Biochemist: The target is an N-acetyltransferase domain-containing protein from Acidobacteriaceae, possibly one domain of it: MMNNDPSQKLMGRFKIEREGQISYLAYEIDGHKSISLLHTKVAPALRSRGIATELAQMAFEYAKENHLKVEIICPFVYHFLNKHPEYKPLVRTSSAYNPAASTNSR
The starting binder is an 80-residue minibinder: SDFDYDELGEEGFKMLLRMIPIALERFLRRPKESAEIMKDYLESLKEMIKKTKDPKRKKELEKAFRETDKAYREYLRRQQ

Modelled complex:
Amino acid sequence: MMNNDPSQKLMGRFKIEREGQISYLAYEIDGHKSISLLHTKVAPALRSRGIATELAQMAFEYAKENHLKVEIICPFVYHFLNKHPEYKPLVRTSSAYNPAASTNSR
Amino acid sequence: SDFDYDELGEEGFKMLLRMIPIALERFLRRPKESAEIMKDYLESLKEMIKKTKDPKRKKELEKAFRETDKAYREYLRRQQ
């Protein structure tokens, strides 16, 4: 259930279910401004199958389609971004972490 | 996951350590919505510590885990 009220924050999860196991990327949306990517959990039995990469791709594509800036809190998403630099322009400039600023701070 | 946190350089590891308390603060803003996620997060930190080979990094992650776990348990106690 997506929240269209710009004044409300919504916590949610992108999910992939395979072989009866749920993997997810937890997020928080701040109105229609930004999405914070908080934590990635891959079901232990399904590790090393690219599921965390698929979850991160879902999150960045969602942010792109909904014009959200991405705040990176989850360490896996940091590594994902280094391998997929095309998403760097979507990342919010913040004091916590911003790989776009580190590569483009000229 | 296909990803190995041992690939982090020193700056990446410092950022990882800074992210841990930020994540906790975000979970505690919405404690009912994040309770299961916070439990999973703590388990993930334990696994990260287990996989980390560098003793200095392992010790820093263990400290961060203890502080995070303590803060979460104190929060839960106040809910009662």
What does the site look like?

Structural biologist: It mixes charge and grease. The target's strands offer K9, R13, E28, K41 and E71 alongside M11, Y24, A26 and L38. Its helices and loops add P75, F76, Y78 and H79, then I73, A96, Y97 and R47. The binder lays two helices and an N-terminal loop across this. All of it, structures and outcomes alike, is computed; no assay stands behind any of it.

Biochemist: Take the double mutant E36A and Y41L, both in the binder's helix 2. How does binding change?

Structural biologist: Binding is badly impaired, by prediction, so the incumbent stays. Binder E36 forms a salt bridge with target R13, while A36 only grazes R13 and Y24. At 41, tyrosine and leucine both pack on target H39. The pose also shifts, and S34 loses M11. Alanine has no charge to offer R13, which probably contributes, but the two replacements can't be separated.

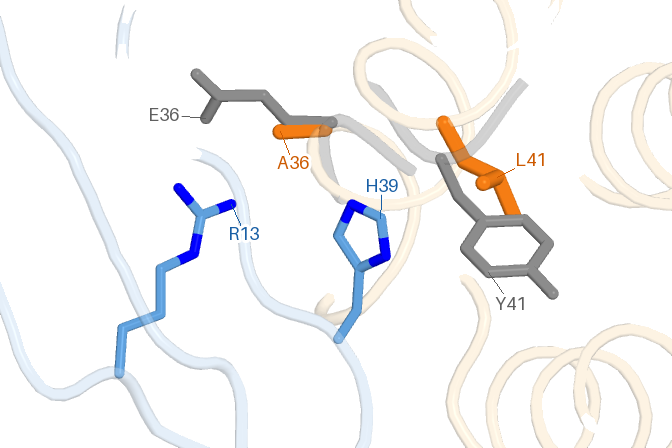
Binder replacements E36A and Y41L near target R13 and H39, with old side chains gray, new ones orange and target residues blue. Here and below, any dashes link polar atoms that lie close in one sampled model; the text goes by what most predictions agree on, which may be fewer bonds.

Biochemist: Next, R29W in helix 1, back on the incumbent. What happens to affinity?

Structural biologist: There is no discernible effect on predicted affinity, and the replacement isn't carried forward. R29 bridges target E28 but also sits near K9, another positive charge. W29 holds no lasting contact, while binder R18 gains an H-bond to the backbone of A96. Perhaps losing an attraction and a repulsion together roughly cancels out.

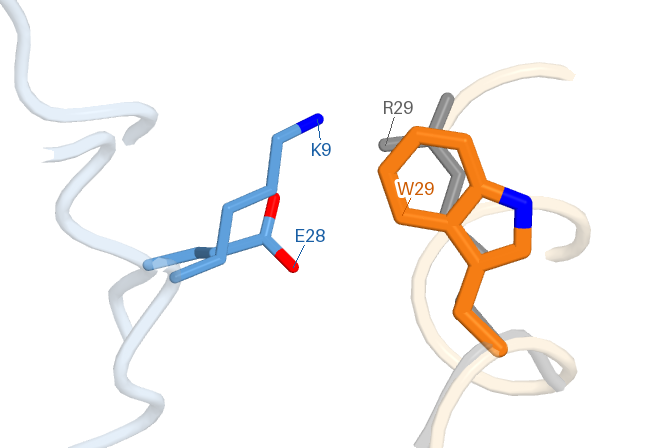
Binder replacement R29W near target K9 and E28.

Biochemist: Now F3H, in the N-terminal loop. Does it help or harm?

Structural biologist: It harms, according to the model, and the incumbent stands. F3 packs on target F76 and H79; H3 keeps no steady contact, and I22 in helix 1 lets go of I73. Histidine is more polar than phenylalanine, so it is likely a poorer partner for that aromatic patch.

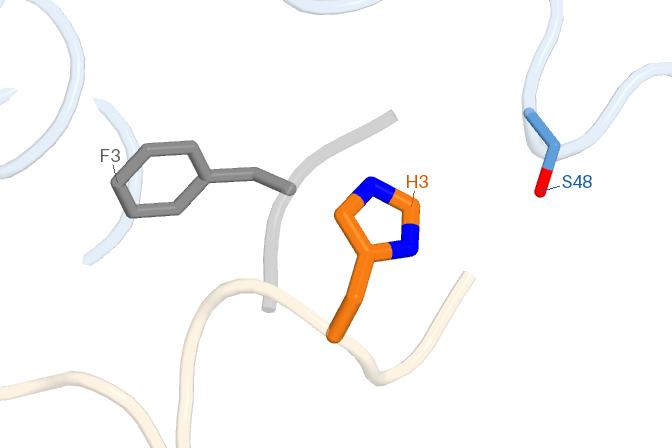
Binder replacement F3H near target S48, with the old binder laid onto the new pose.

Biochemist: What about R26L in helix 1 together with E36Y in helix 2?

Structural biologist: The pair hurts predicted binding severely, and neither is kept. R26 bridges target E28 and E71, H-bonds to S36 and packs on L38; L26 keeps only L38. Y36 swaps the salt bridge with R13 for an H-bond and packing. I22 loses I73 as well. Leucine can't answer two acidic residues, a plausible cause, though the trial doesn't isolate it from E36Y.

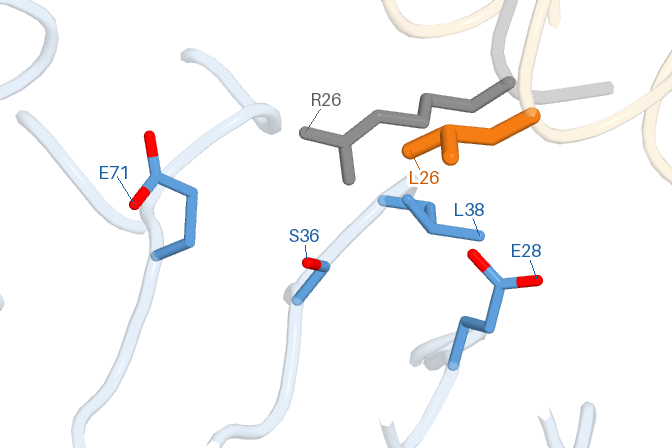
Binder replacement R26L near target E28, S36, L38 and E71.

Biochemist: Then E33R with I37Q, both in helix 2. What is the binding outcome?

Structural biologist: Strongly impaired binding is predicted, and the incumbent is unchanged. I37 packs on target R13, Y24 and A26, while E33 merely skims M11. With both replaced, the model can't place either new side chain reliably, so contacts say little. Polar glutamine is probably a weak substitute for isoleucine's packing, but E33R may share the blame.

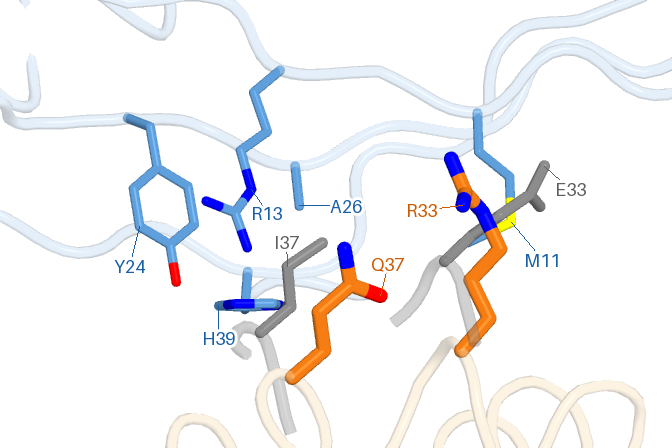
Binder replacements E33R and I37Q near target M11, R13, Y24, A26 and H39.

Biochemist: And I37F alone, which keeps that position hydrophobic? How does affinity respond?

Structural biologist: Predicted affinity decreases sharply, and isoleucine remains. F37 leaves R13, Y24 and A26 and packs on target M11 and L38 instead. D40 and M48 pick up contacts with H39 and P75, but M15, I22 and F27 lose theirs with Y97, I73 and L38. The larger ring seems not to fit where isoleucine does.

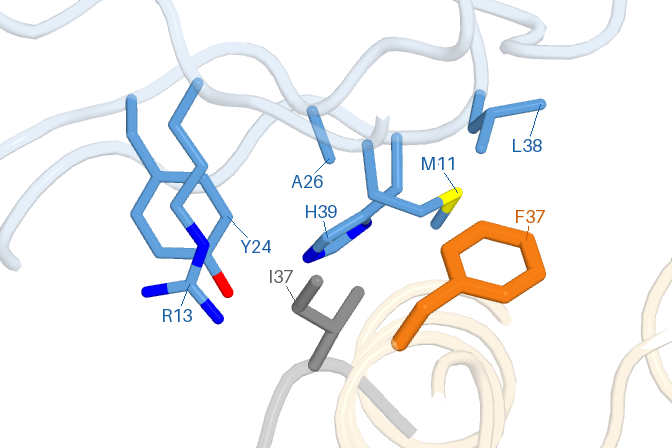
Binder replacement I37F near target M11, R13, Y24, A26, L38 and H39.

Biochemist: E47K, further along helix 2: help or harm?

Structural biologist: Harm, the predictions say, so E47 stays. The binder's E47 forms a salt bridge with the target's own residue 47, an arginine. K47 makes no steady contact. Reversing the charge turns attraction into likely repulsion, and binder K51 is already a positive charge close by.

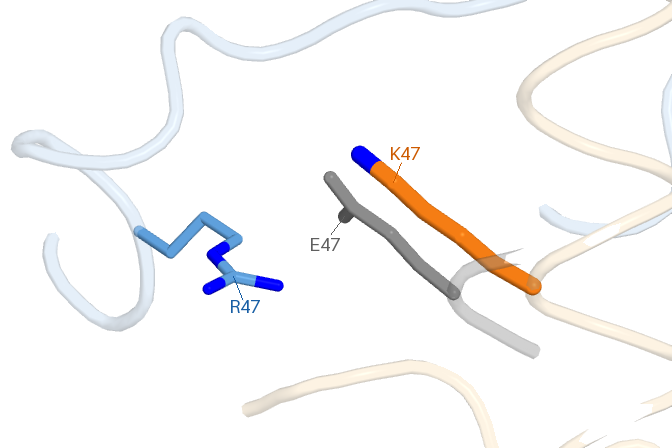
Binder replacement E47K near target R47.

Biochemist: What does D40T, also in helix 2, do to binding?

Structural biologist: It hurts, and by a wide margin in the model; D40 is retained. D40 bridges target K41 and H-bonds to Y24, whereas T40 packs on H39. The pose shifts: D2, F3 and M19 find new contacts at A52 and Y78, but I22 loses I73 and R26 loses L38. Threonine carries no charge for K41, which may be the root of it.

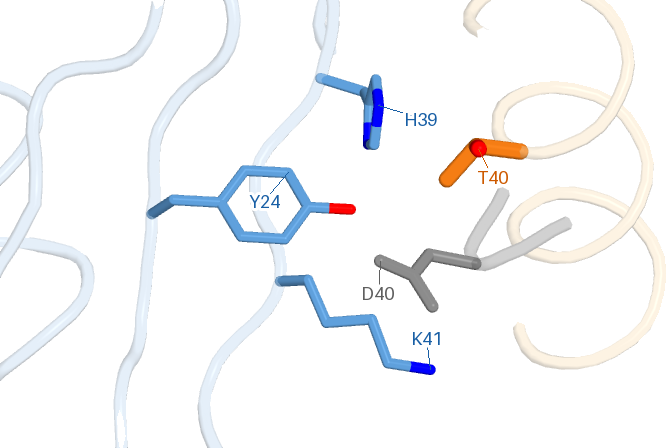
Binder replacement D40T near target Y24, H39 and K41.

Biochemist: Next come D2E and L8E, both in the N-terminal loop. How does binding fare?

Structural biologist: Improved binding is predicted, and the double mutant becomes the incumbent. D2 packs only on target S48; E2 reaches V42, R47, A52 and F76. L8 hardly meets Y78, while E8 packs on it and H-bonds to H79 and N82. There are losses too: M15 from Y97, S34 from M11, I37 from R13. Glutamate's extra length and E8's polarity plausibly help, but credit can't be divided between them.

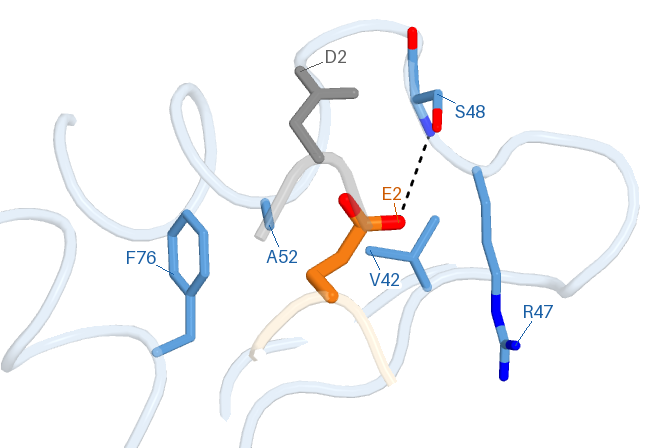
Binder replacement D2E near target V42, R47, S48, A52 and F76, with the old binder laid onto the new pose.

Biochemist: Onto that incumbent goes A23L, in helix 1. What is the effect on affinity?

Structural biologist: Predicted affinity increases, so L23 is carried forward with E2 and E8. A23 just brushes target I73; L23 packs on both I73 and L38. Nearby, M15 regains Y97, L16 gains Y78 and I22 gains A96, though E8 gives up its H-bond to H79. The bigger hydrophobic side chain probably covers greasy surface that alanine leaves open.

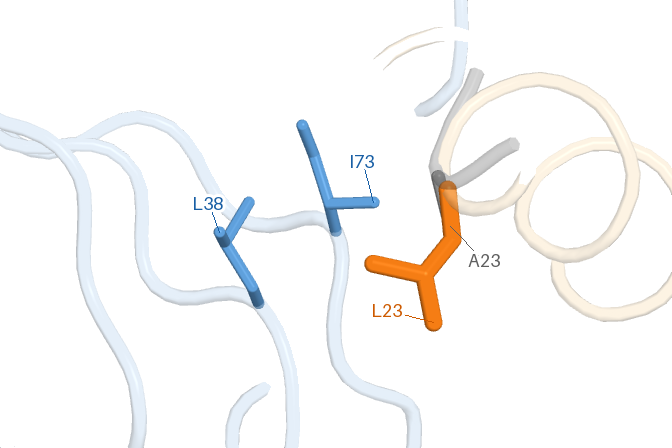
Binder replacement A23L near target L38 and I73.

Biochemist: Now F3Y with M19I. Do they help or harm this design?

Structural biologist: They harm it greatly, by prediction, and the incumbent holds. Y3 keeps P75 and H79 and adds F76. M19 packs on target I72, I73, P75 and A96, but I19 retains only I73 and P75. L16 loses P75 and Y78. The shorter reach of isoleucine is a reasonable suspect, yet this pair alone can't prove it.

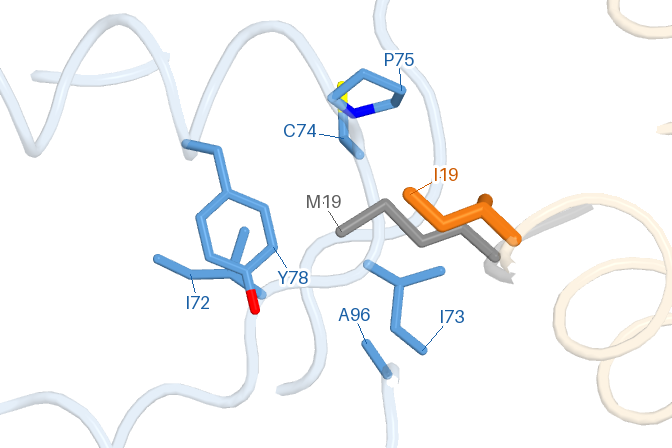
Binder replacement M19I near target I72, I73, C74, P75, Y78 and A96.

Biochemist: And F3Y with L23A, which returns 23 to alanine?

Structural biologist: That pair hurts predicted binding too, and is dropped. Y3 again touches P75, F76 and H79, while A23 is back to grazing I73, without L38. E8 recovers its H-bond to H79 and R18 reaches A96, but L16 loses Y78. Lost hydrophobic cover at 23 is the likelier reason, though F3Y isn't cleared.

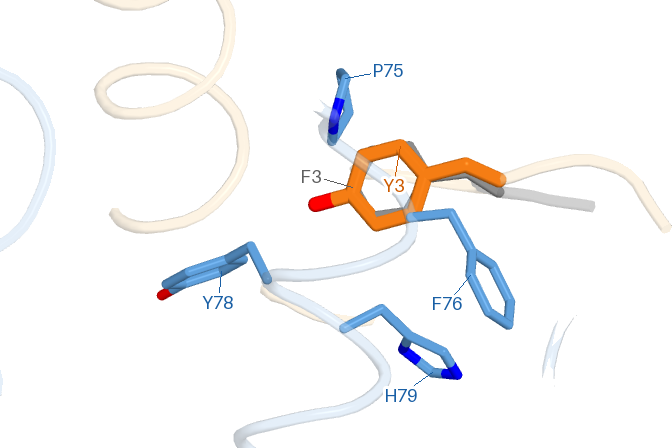
Binder replacement F3Y near target P75, F76, Y78 and H79.

Biochemist: E2D with M19L, then. What is the outcome?

Structural biologist: Impaired binding, the model predicts; E2 and M19 remain. D2 trades V42, A52 and F76 for R47 and an H-bond to the backbone of S48. L19 keeps I73 and P75 but drops I72 and A96. Both new side chains have less reach, which may be the common thread, with no way to apportion the loss.

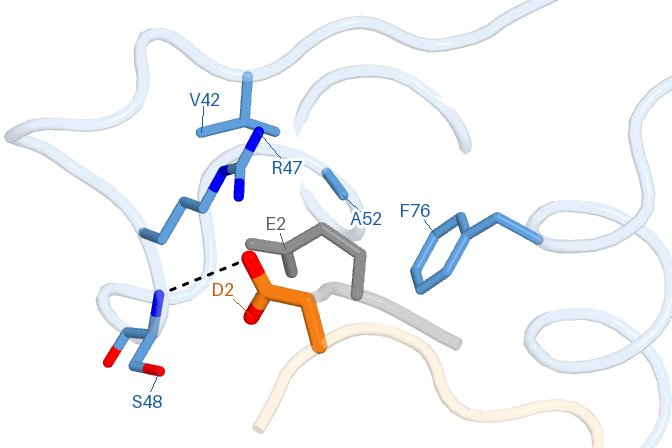
Binder replacement E2D near target V42, R47, S48, A52 and F76.

Biochemist: How does affinity respond to E8Q plus E47D?

Structural biologist: Predicted affinity decreases, and the incumbent stays. Q8 exchanges packing on Y78 for an H-bond to H79. D47 still bridges target R47, but binder K51 now sits close to that arginine as well, and L16 loses Y78. The contacts don't settle which replacement matters more.

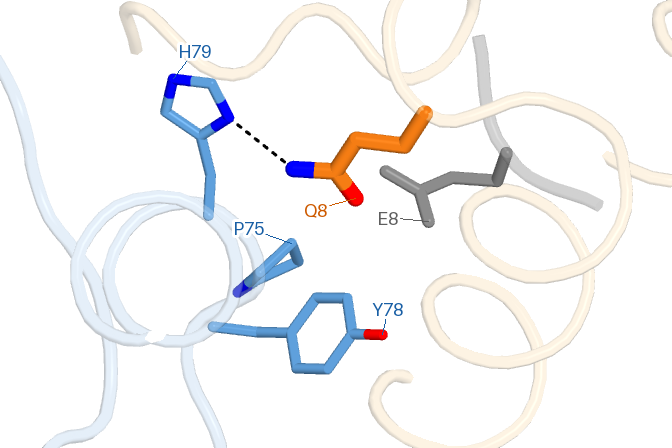
Binder replacement E8Q near target P75, Y78 and H79.

Biochemist: E8L with M19I: help or harm?

Structural biologist: Considerable harm, on the predictions, so neither enters the design. L8 has no steady contact where E8 packs on Y78, and I19 keeps only I73. M15 and L16 both lose Y78, and I22 loses I73. Less reach at 19 is again a candidate cause, but E8L clouds the reading.

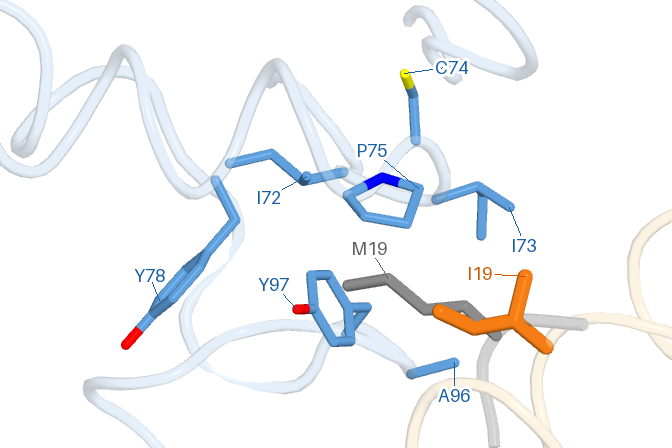
Binder replacement M19I near target I72, I73, C74, P75, Y78, A96 and Y97.

Biochemist: And M19I by itself?

Structural biologist: It hurts predicted binding badly even alone, and M19 stays. I19 holds I73 but loses I72, P75 and A96, and L16 loses Y78. With nothing else replaced, the drop belongs to this position: methionine's longer, flexible side chain seems to span a patch that isoleucine can't.

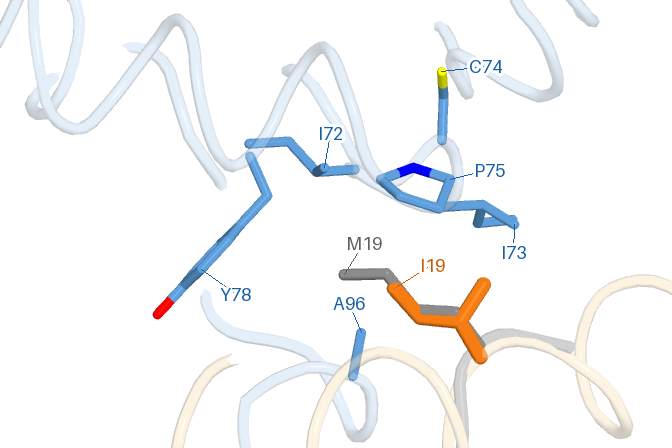
Binder replacement M19I near target I72, I73, C74, P75, Y78 and A96.

Biochemist: Which design comes out on top?

Structural biologist: The starting binder with D2E, L8E and A23L, predicted to bind better than the original: SEFDYDEEGEEGFKMLLRMIPILLERFLRRPKESAEIMKDYLESLKEMIKKTKDPKRKKELEKAFRETDKAYREYLRRQQ

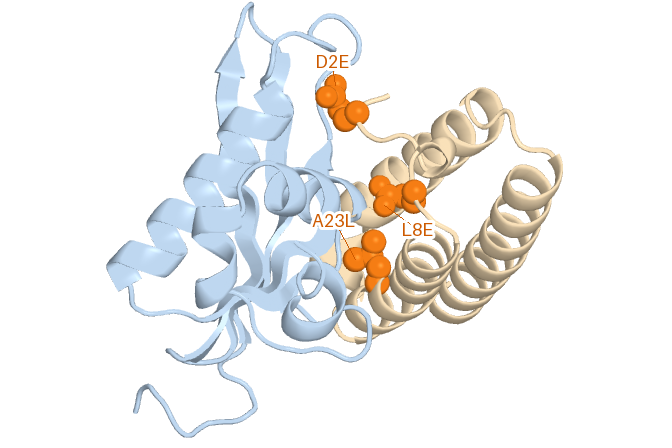
The whole final complex, with the target pale blue, the binder pale orange and the side chains that differ from the start as orange spheres.

Biochemist: So what does this target want from a binder?

Structural biologist: The predictions favor a hydrophobic helix 1 face against I72, I73, P75, A96 and L38. Keep methionine at 19, since isoleucine fails alone, and leucine at 23. In helix 2, keep isoleucine at 37: phenylalanine fails alone, and glutamine fails alongside E33R.

Charge should match charge. Use acids at 40 for K41 and at 47 for R47; lysine at 47 is to be avoided. E36 facing R13 and R26 facing E28 and E71 look valuable, but each was replaced only in company. R29 seems open to change.

In the loop, phenylalanine at 3 suits the patch around P75 and H79. Histidine there is worse, and tyrosine is unproven because it never appeared alone. Glutamate at 2 and 8 is favored as a pair, with their separate shares unknown. Above all, don't judge by contact alone: I37F finds new partners and is still predicted to bind far worse.